# Side-chain swaps in a minibinder against a fungal ferroxidase

The starting design was a 63-residue minibinder that laid two helices across a β-sheet of its target, a ferroxidase from Agaricomycetes. All structures and binding outcomes described here came from computation, not from measurement.

Target sequence, possibly a single domain of the protein: MEQYHALSDSTMDSLLENLEDLLDTVGNPDLEVEYHSGVLTLNLGEHGTYVINKQPPNKQIWLSSPVSGPKRYDYDEELDDWIYLRDGQPMGDLLNTELSQALGMPVNLGVDHVSEKVQ

Starting binder: HMSPEERVIYGEFAAFAKSMVGNFLGPGGPPKADVKELLDEMKKLSPNVKKLAEAYERIVDAN

This is the structural model for those sequences.
């Protein structure tokens, strides 16, 4: 548990900051992001709602995507990334891809290199 | 009754389940099997989270 909170809190904080910047760039008032108590909610209006949760008992991050469904991510020390074990896809790659398509613009949330962002 | 820590965890899983099942019921939602897999994992966490997961599973099974 010792590193899990450092890694996951850093990831959630980066997600919030970068999503806030993204939504400001888009400028659509129907889009919202909120973060409280380990739960990040991203409302994309007609495109649906993402929920991203810390899951401390399993040392995971859980994602509910309106596009691709639910995922459980484990931290992979070799890749330094949150990885979906079923297909090996990083959480950041999934989010960048789905948000780019939903918003019609390039998206890079910058949540790779997980340990390098811990402070 | 729940401890303060259990109440936080319960709220987190309630938010997740609400989003996941809401997405399932919407157009182009995720496969039922993927949703049930996550609900099954929730059933392992605590008696209160298990009751929550069973309530959502009833909705999923009906659709």
């Amino acid at each position: 548990m010792e590193q899990y909170h450092a890694l996951s809190d850093s990831t959630m904080d980066s997600l919030l900051e970068n999503l806030e910047d993204l939504l400001d760039t888009v400028g659509n008032p129907d889009l919202e992001v909120e973060y409280h108590s380990g739960v990040l909610t991203l409302n994309l209006g007609e495109h649906g709602t993402y929920v991203i949760n810390k899951q401390p008992p399993n040392k995971q991050i859980w994602l509910s995507s309106p596009v691709s469904g639910p995922k459980r991510y484990d931290y992979d020390e070799e890749l330094d990334d949150w990885i979906y074990l079923r297909d090996g896809q990083p959480m950041g790659d999934l989010l960048n891809t789905e948000l780019s398509q939903a918003l019609g613009m390039p998206v890079n949330l910058g949540v790779d290199h997980v340990s390098e962002k811990v402070q | 009754h729940m401890s303060p820590e259990e109440r936080v965890i319960y709220g987190e899983f309630a938010a997740f389940a609400k989003s996941m099942v809401g997405n399932f019921l919407g157009p182009g939602g995720p496969p039922k099997a993927d949703v049930k897999e996550l609900l099954d994992e929730m059933k392992k966490l605590s008696p209160n989270v298990k009751k929550l997961a069973e309530a959502y599973e009833r909705i999923v099974d009906a659709n």

The binder's first helix presented E12, F13, F16, S19, M20 and N23 to a surface that included target V39, V51, W62 and S64. After a loop carrying P30, the second helix brought L38 and M42 against target W62 and turned D34, E37 and E41 toward target R72 and R86. Each step applied one or two swaps to the template, meaning the best design up to that point. Swaps always refer to binder positions.

## 1. F16W and N23W

F16W replaced a ring that lay against target N53, W62, L63 and S64, while N23W replaced an amide that hydrogen-bonded to target S64 and touched P66. The predicted affinity trailed the template's by a wide margin. The variant could not be placed reliably on the target, perhaps because the indoles were too bulky for these sites.

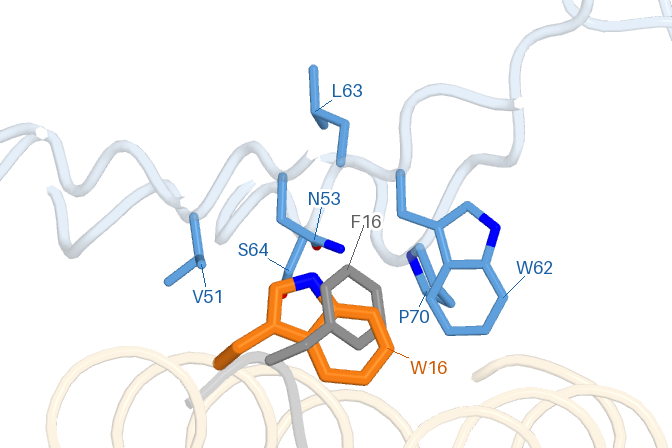
F16W beside target N53, W62 and S64, with the old side chain gray, the new one orange and target residues blue. Throughout, dashed lines are the polar contacts of just the one model drawn; some don't hold up in repeat predictions, and the text doesn't count them.

## 2. S19D and N23L

S19D and N23L altered residues that both hydrogen-bonded to target S64 and that touched target V51 and P66, respectively. The modelled interface was plausibly far less stable. No dependable binding geometry emerged. A charge beside a valine and a leucine unable to hydrogen-bond through its side chain were both possible liabilities.

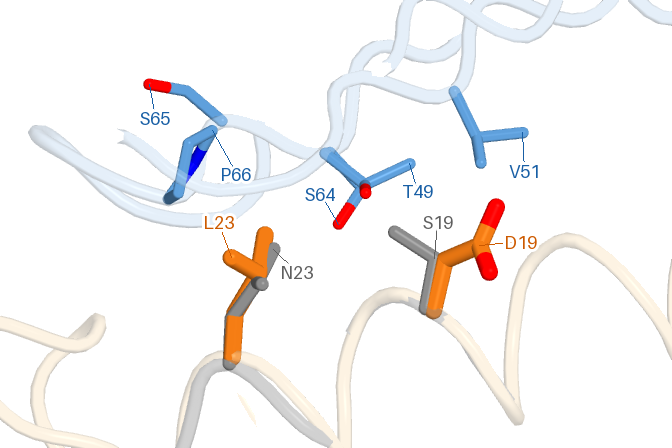
S19D and N23L, laid onto the template's pose, near target V51, S64 and P66.

## 3. F13T and F16K

F13T removed a ring from target Q55 and W62, and F16K removed its neighbor from target N53, W62, L63 and S64. Basically, the pair pushed predicted binding steeply downward. The binder's position became uncertain, probably because aromatic surface was lost and lysine is costly to bury.

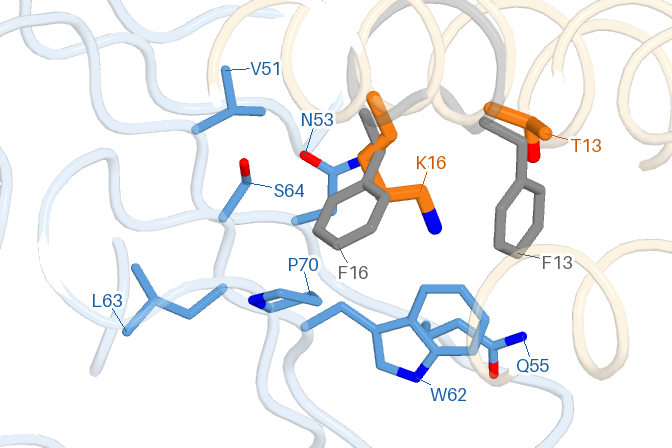
F13T and F16K, overlaid on the template's pose, with target Q55, W62 and S64.

## 4. N23M and E41W

N23M changed the partner of target S64 and P66, and E41W changed a glutamate that touched target W62 and formed a salt bridge with R72. The computed affinity fell far short of the template's. Without a trustworthy model of the complex, the loss of polar pairing remained only a likely cause.

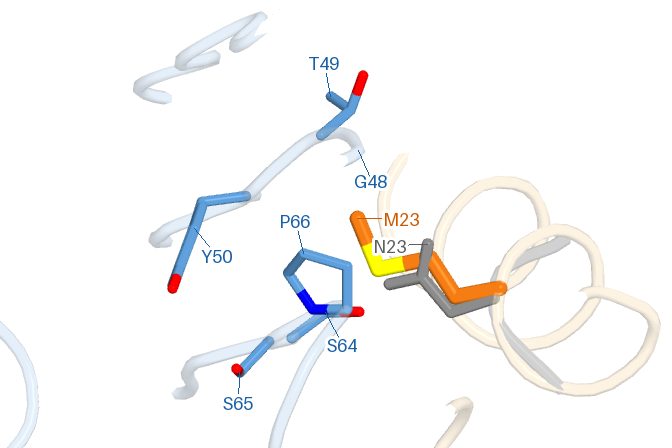
N23M, superimposed on the template's pose, near target T49, S64 and P66.

## 5. E12N and A15T

Before E12N and A15T, binder E12 rested on target V39 and made a backbone hydrogen bond to N53, while A15 only grazed target V39 and V51. The predicted interface was plausibly far more stable, and the variant replaced the starting design as the template. N12 kept the old contacts and added a hydrogen bond to the backbone of target S37, while T15 settled against target V39. Either the new bond or the fuller cover of the valine could have been responsible.

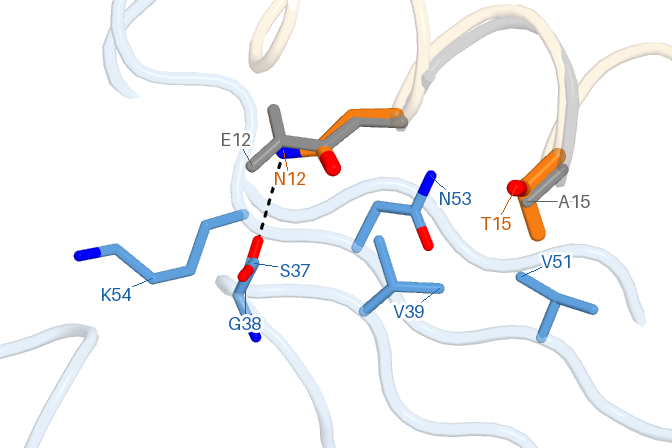
E12N and A15T beside target S37, V39 and N53.

## 6. N12Q and D34E

N12Q lengthened the amide at target S37, V39 and N53, and D34E lengthened an acid that touched target P70 and paired with R86. In essence, the swaps moved predicted binding downward. Q12 preserved its contacts, whereas E34 lost the salt bridge and merely brushed target S68 and P70, making position 34 the likelier cause.

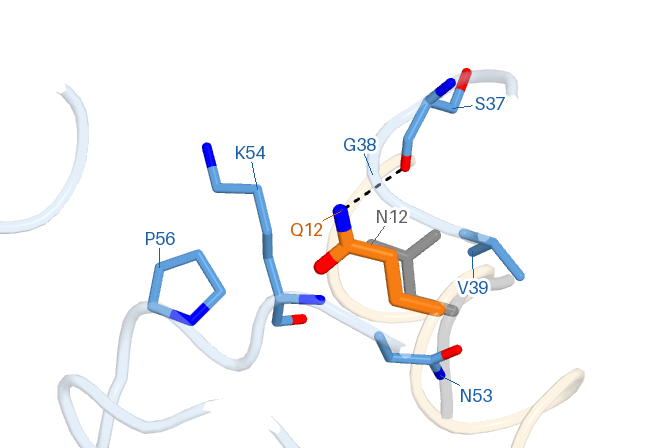
N12Q with target S37, V39 and N53.

## 7. F13H

F13H exchanged the phenyl ring lying against target Q55 and W62 for an imidazole. The predicted affinity exceeded that of the template, and the swap was carried forward. H13 gave up target W62 but stayed against Q55 and hydrogen-bonded to it, while binder E41 gained a hydrogen bond to target N58. A polar ring apparently suited the glutamine's amide.

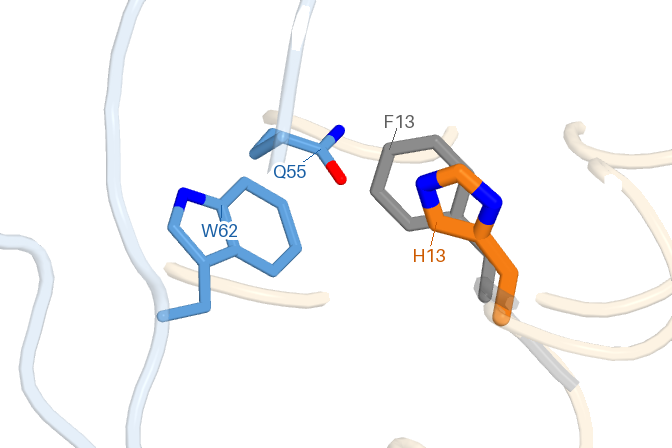
F13H next to target Q55 and W62.

## 8. P30V and D34Y

P30V altered the loop residue resting on target G69 and P70, and D34Y altered the acid at target P70 and R86. The computed interface was plausibly less stable. V30 reached only target G69, Y34 leaned on target P70 and R86, and binder V35 also met P70. This packing may not have repaid the loss of the salt bridge or of proline's rigidity.

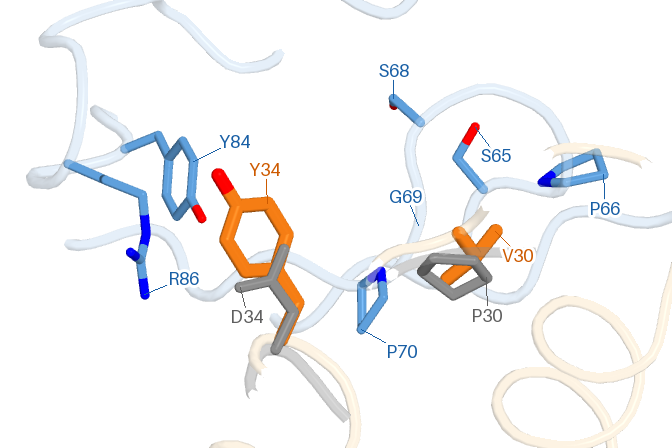
P30V and D34Y near target G69, P70 and R86.

## 9. I9L and S19I

I9L changed a residue with no lasting target contact, and S19I changed the serine that touched target V51 and hydrogen-bonded to S64. Overall, they pushed predicted binding upward, and both entered the template. L9 stayed out of contact, while I19 spread over target T41, T49 and V51. Binder N23 gained a hydrogen bond to the backbone of target T49, M20 traded its backbone bond to target S64 for packing, and E41 lost its bond to target N58. Broader nonpolar contact at position 19 probably outweighed the lost bonds.

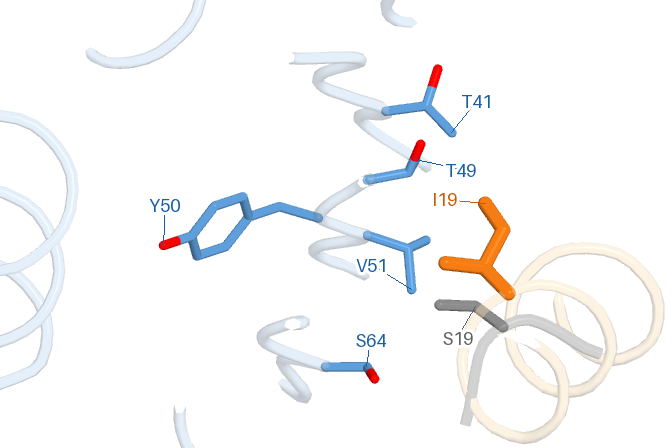
S19I among target T41, T49, V51 and S64.

## 10. H13M and G26R

H13M replaced the hydrogen-bond partner of target Q55, and G26R replaced a loop glycine that had no persistent partner. The expected affinity surpassed the template's, so both swaps were kept. M13 lay against target W62 and R26 hydrogen-bonded to the backbone of target E46, although binder P30 lost target P70. Methionine's fit against an aromatic ring and arginine's long reach could each have helped.

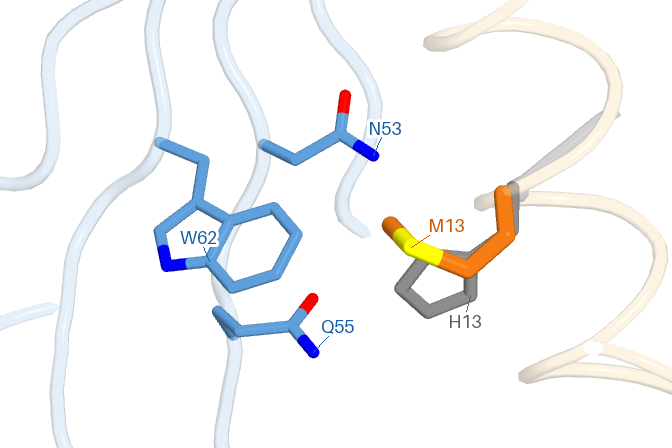
H13M beside target Q55 and W62.

## 11. F16P

F16P removed the ring that now contacted target V51, N53, W62, L63 and S64. The modelled interface was plausibly much less stable. P16 touched target V39, V51 and N53 but none of the W62 strand, and binder N12 lost its hydrogen bonds. Added contacts from binder I19 and L45 evidently did not compensate. Besides offering less surface, proline may have distorted the helix.

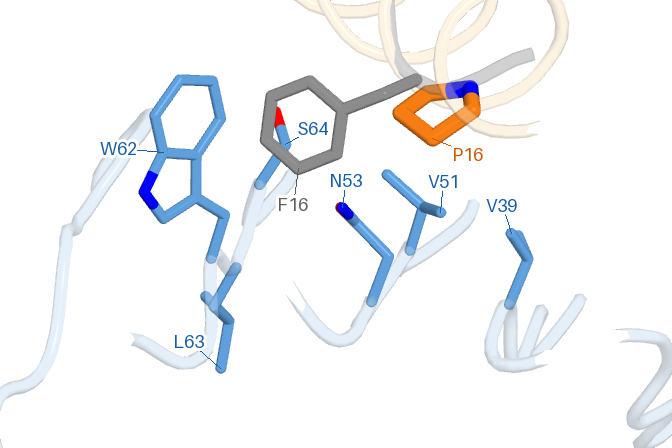
F16P with target V39, V51, N53 and W62.

## 12. V8I and L38M

V8I enlarged a residue with no regular target contact, and L38M replaced a leucine seated against target W62, P70 and R72. Basically, predicted binding went nowhere, and the template was retained. I8 skimmed target S37, M38 added target K71 to the leucine's contacts, and binder I19 touched target T41. These additions were presumably too marginal to matter.

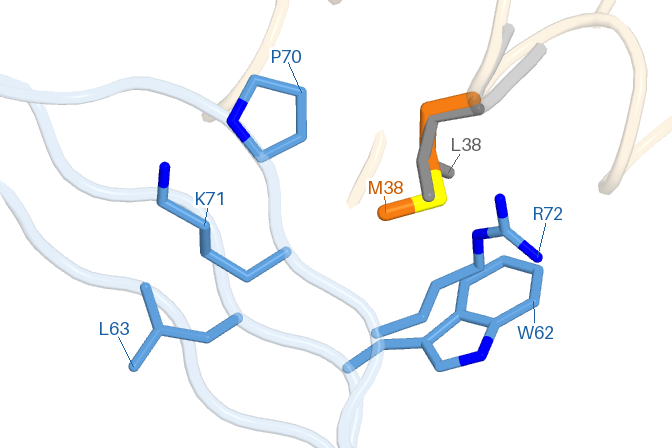
L38M near target W62, P70, K71 and R72.

## 13. L38G

L38G deleted the same side chain from its place against target W62, P70 and R72. The predicted affinity roughly equalled that of the template, which again stayed unchanged. G38 scarcely reached target P70 and R72, and binder N12, T15 and F16 each lost some contact. Meanwhile, binder P30 met target P66 and S68, and L45 met target W62. These gains may have offset the losses, but the contacts did not fully explain the tolerance.

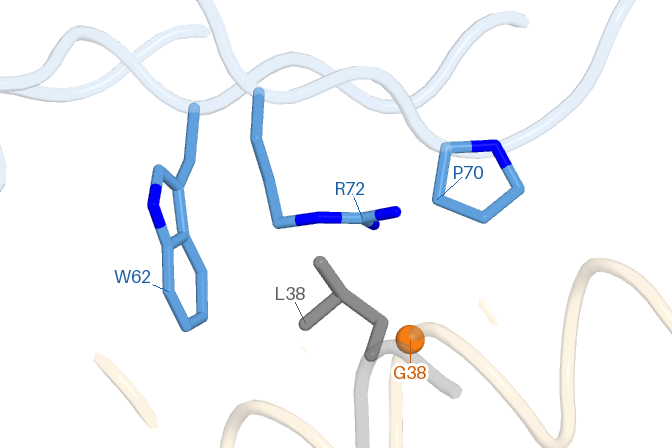
L38G with target W62, P70 and R72.

## 14. F16V and E37Q

F16V shortened the residue spanning the target's V51 and W62 strands, and E37Q neutralized the acid bridging target R72 and R86. The computed interface was plausibly far less stable. V16 retained only target N53, and Q37 made only a hydrogen bond to target R86. Binder N12, M13 and T15 also lost contacts, suggesting a looser first helix as well as weaker charge pairing.

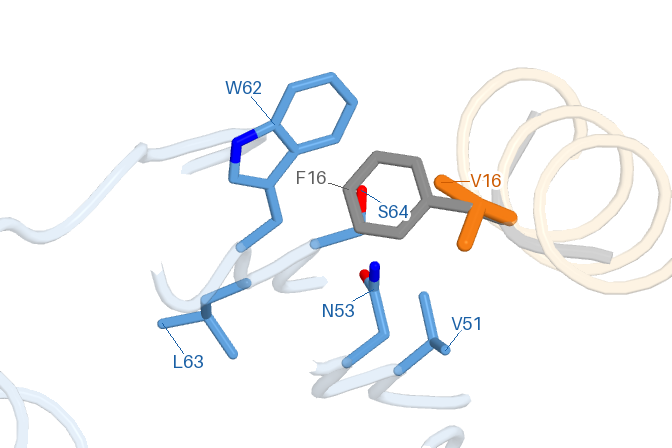
F16V beside target V51, N53 and W62.

## 15. F16W and E41T

F16W enlarged that same central ring, and E41T shortened a residue lying along target W62 and R72. Taken together, they drove predicted binding sharply downward. W16 held target V51, W62, L63 and S64 but lost N53, and T41 kept only target W62. Binder N12 also lost its bond to target N53, and E37 its salt bridge to target R86. The indole may have fitted poorly, though its effect could not be separated from the threonine's.

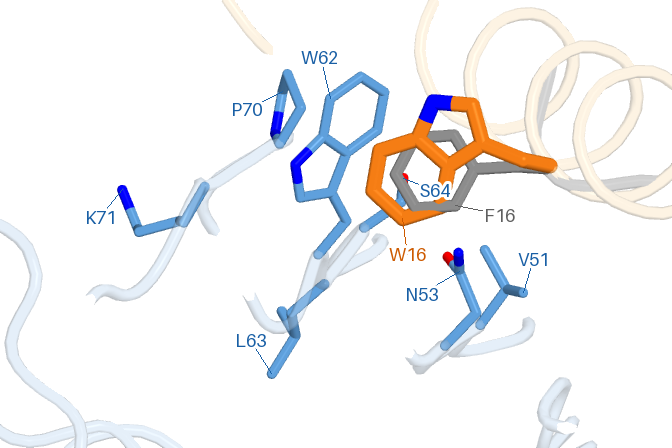
F16W among target V51, N53, W62 and S64.

## 16. F16L and R26L

F16L put an aliphatic group in place of the ring between target V51 and W62, and R26L replaced the arginine bonded to the backbone of target E46. The expected affinity trailed that of the template. L16 touched only target V51 and W62, and L26 found no stable partner. Binder N12 and N23 lost their bonds to target N53 and S64, respectively, and T15 left target V39. Hydrophobicity alone seemed insufficient at position 16, although the missing loop bond may have contributed.

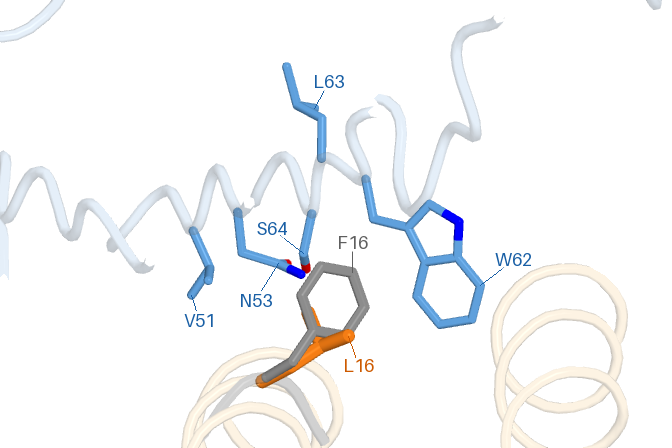
F16L with target V51, W62 and S64.

## 17. I19A

I19A trimmed the side chain covering target T49 and V51. The predicted interface was plausibly less stable. A19 reached only target V51, and binder M20 lost contact with target S64. Because it was made alone, this swap supported the inference that isoleucine's nonpolar bulk was useful here.

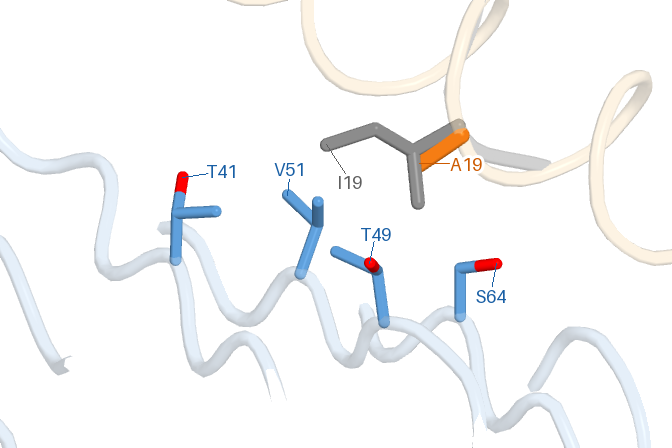
I19A near target T49, V51 and S64.

## 18. M20I and E37D

M20I introduced branching where methionine touched target S64 and P70, and E37D shortened the acid paired with target R72 and R86. In short, computed binding dropped steeply. I20 no longer reached target P70, and D37 paired only with target R86. Binder M13 gained target Q55, but N12 lost its bond to target N53 and T15 left target V39. Side-chain reach probably mattered at one or both of the swapped sites.

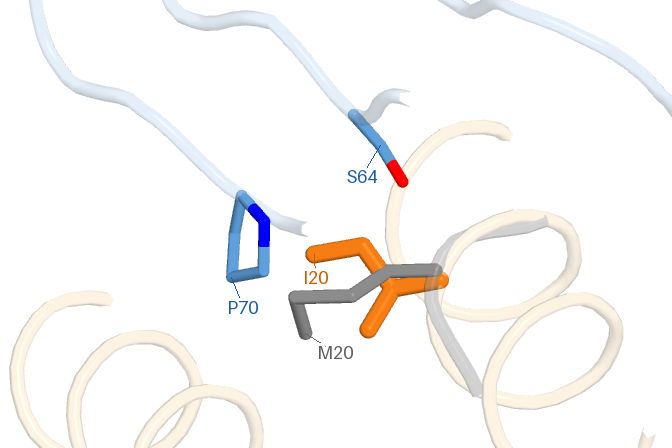
M20I beside target S64 and P70.

## 19. I19R and L45S

I19R placed a charge where isoleucine covered target T49 and V51, and L45S replaced a leucine resting on target P57. The predicted affinity lay far below the template's. R19 touched and hydrogen-bonded to target T41, S45 had no consistent contact, and the binder shifted. Its N23 and F24 found new contacts, while N12, F16 and M20 lost established ones. The arginine may have been unable to settle on the valine patch, with the loss at P57 possibly adding to the cost.

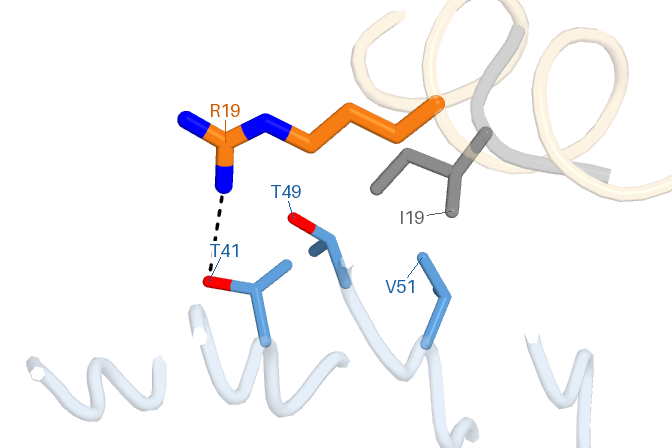
I19R with target T41, T49 and V51.

## What the predictions favored

The best design was the template established in step 10. It carried I9L, E12N, F13M, A15T, S19I and G26R, and was predicted to bind far better than the start.

Final binder: HMSPEERVLYGNMATFAKIMVGNFLRPGGPPKADVKELLDEMKKLSPNVKKLAEAYERIVDAN

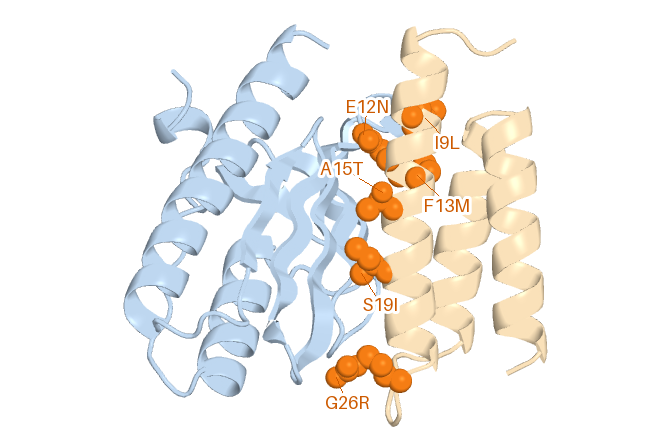
The final complex, with the target pale blue, the binder pale orange and side chains that differ from the start as orange spheres.

The predictions favored an interface centered on binder F16, whose ring spanned target V51, N53, W62, L63 and S64. Every variant that replaced it fared worse, although only proline was tested alone. Beside it, position 19 favored a substantial nonpolar side chain, isoleucine, over target T49 and V51. Position 13 allowed two solutions, with histidine bonding to target Q55 or, in the best design, methionine lying against W62.

Around this core, the models favored N12 together with T15 near target S37 and V39, the unbranched M20 reaching target P70, and N23 hydrogen-bonding to target T49 and S64. R26 added a bond to the backbone of target E46, though its benefit was never isolated. On the second helix, the acids D34 and E37, at their original lengths, complemented target R86 and R72, whereas position 38 tolerated both methionine and glycine.

The predictions argued against resizing the ring at position 16, placing charge at 16 or 19, and trimming 19 to alanine. With the caution due to paired swaps, they also disfavored hydrophobic residues at 23, a branched residue at 20, and any change tried in the acids facing the target's arginines.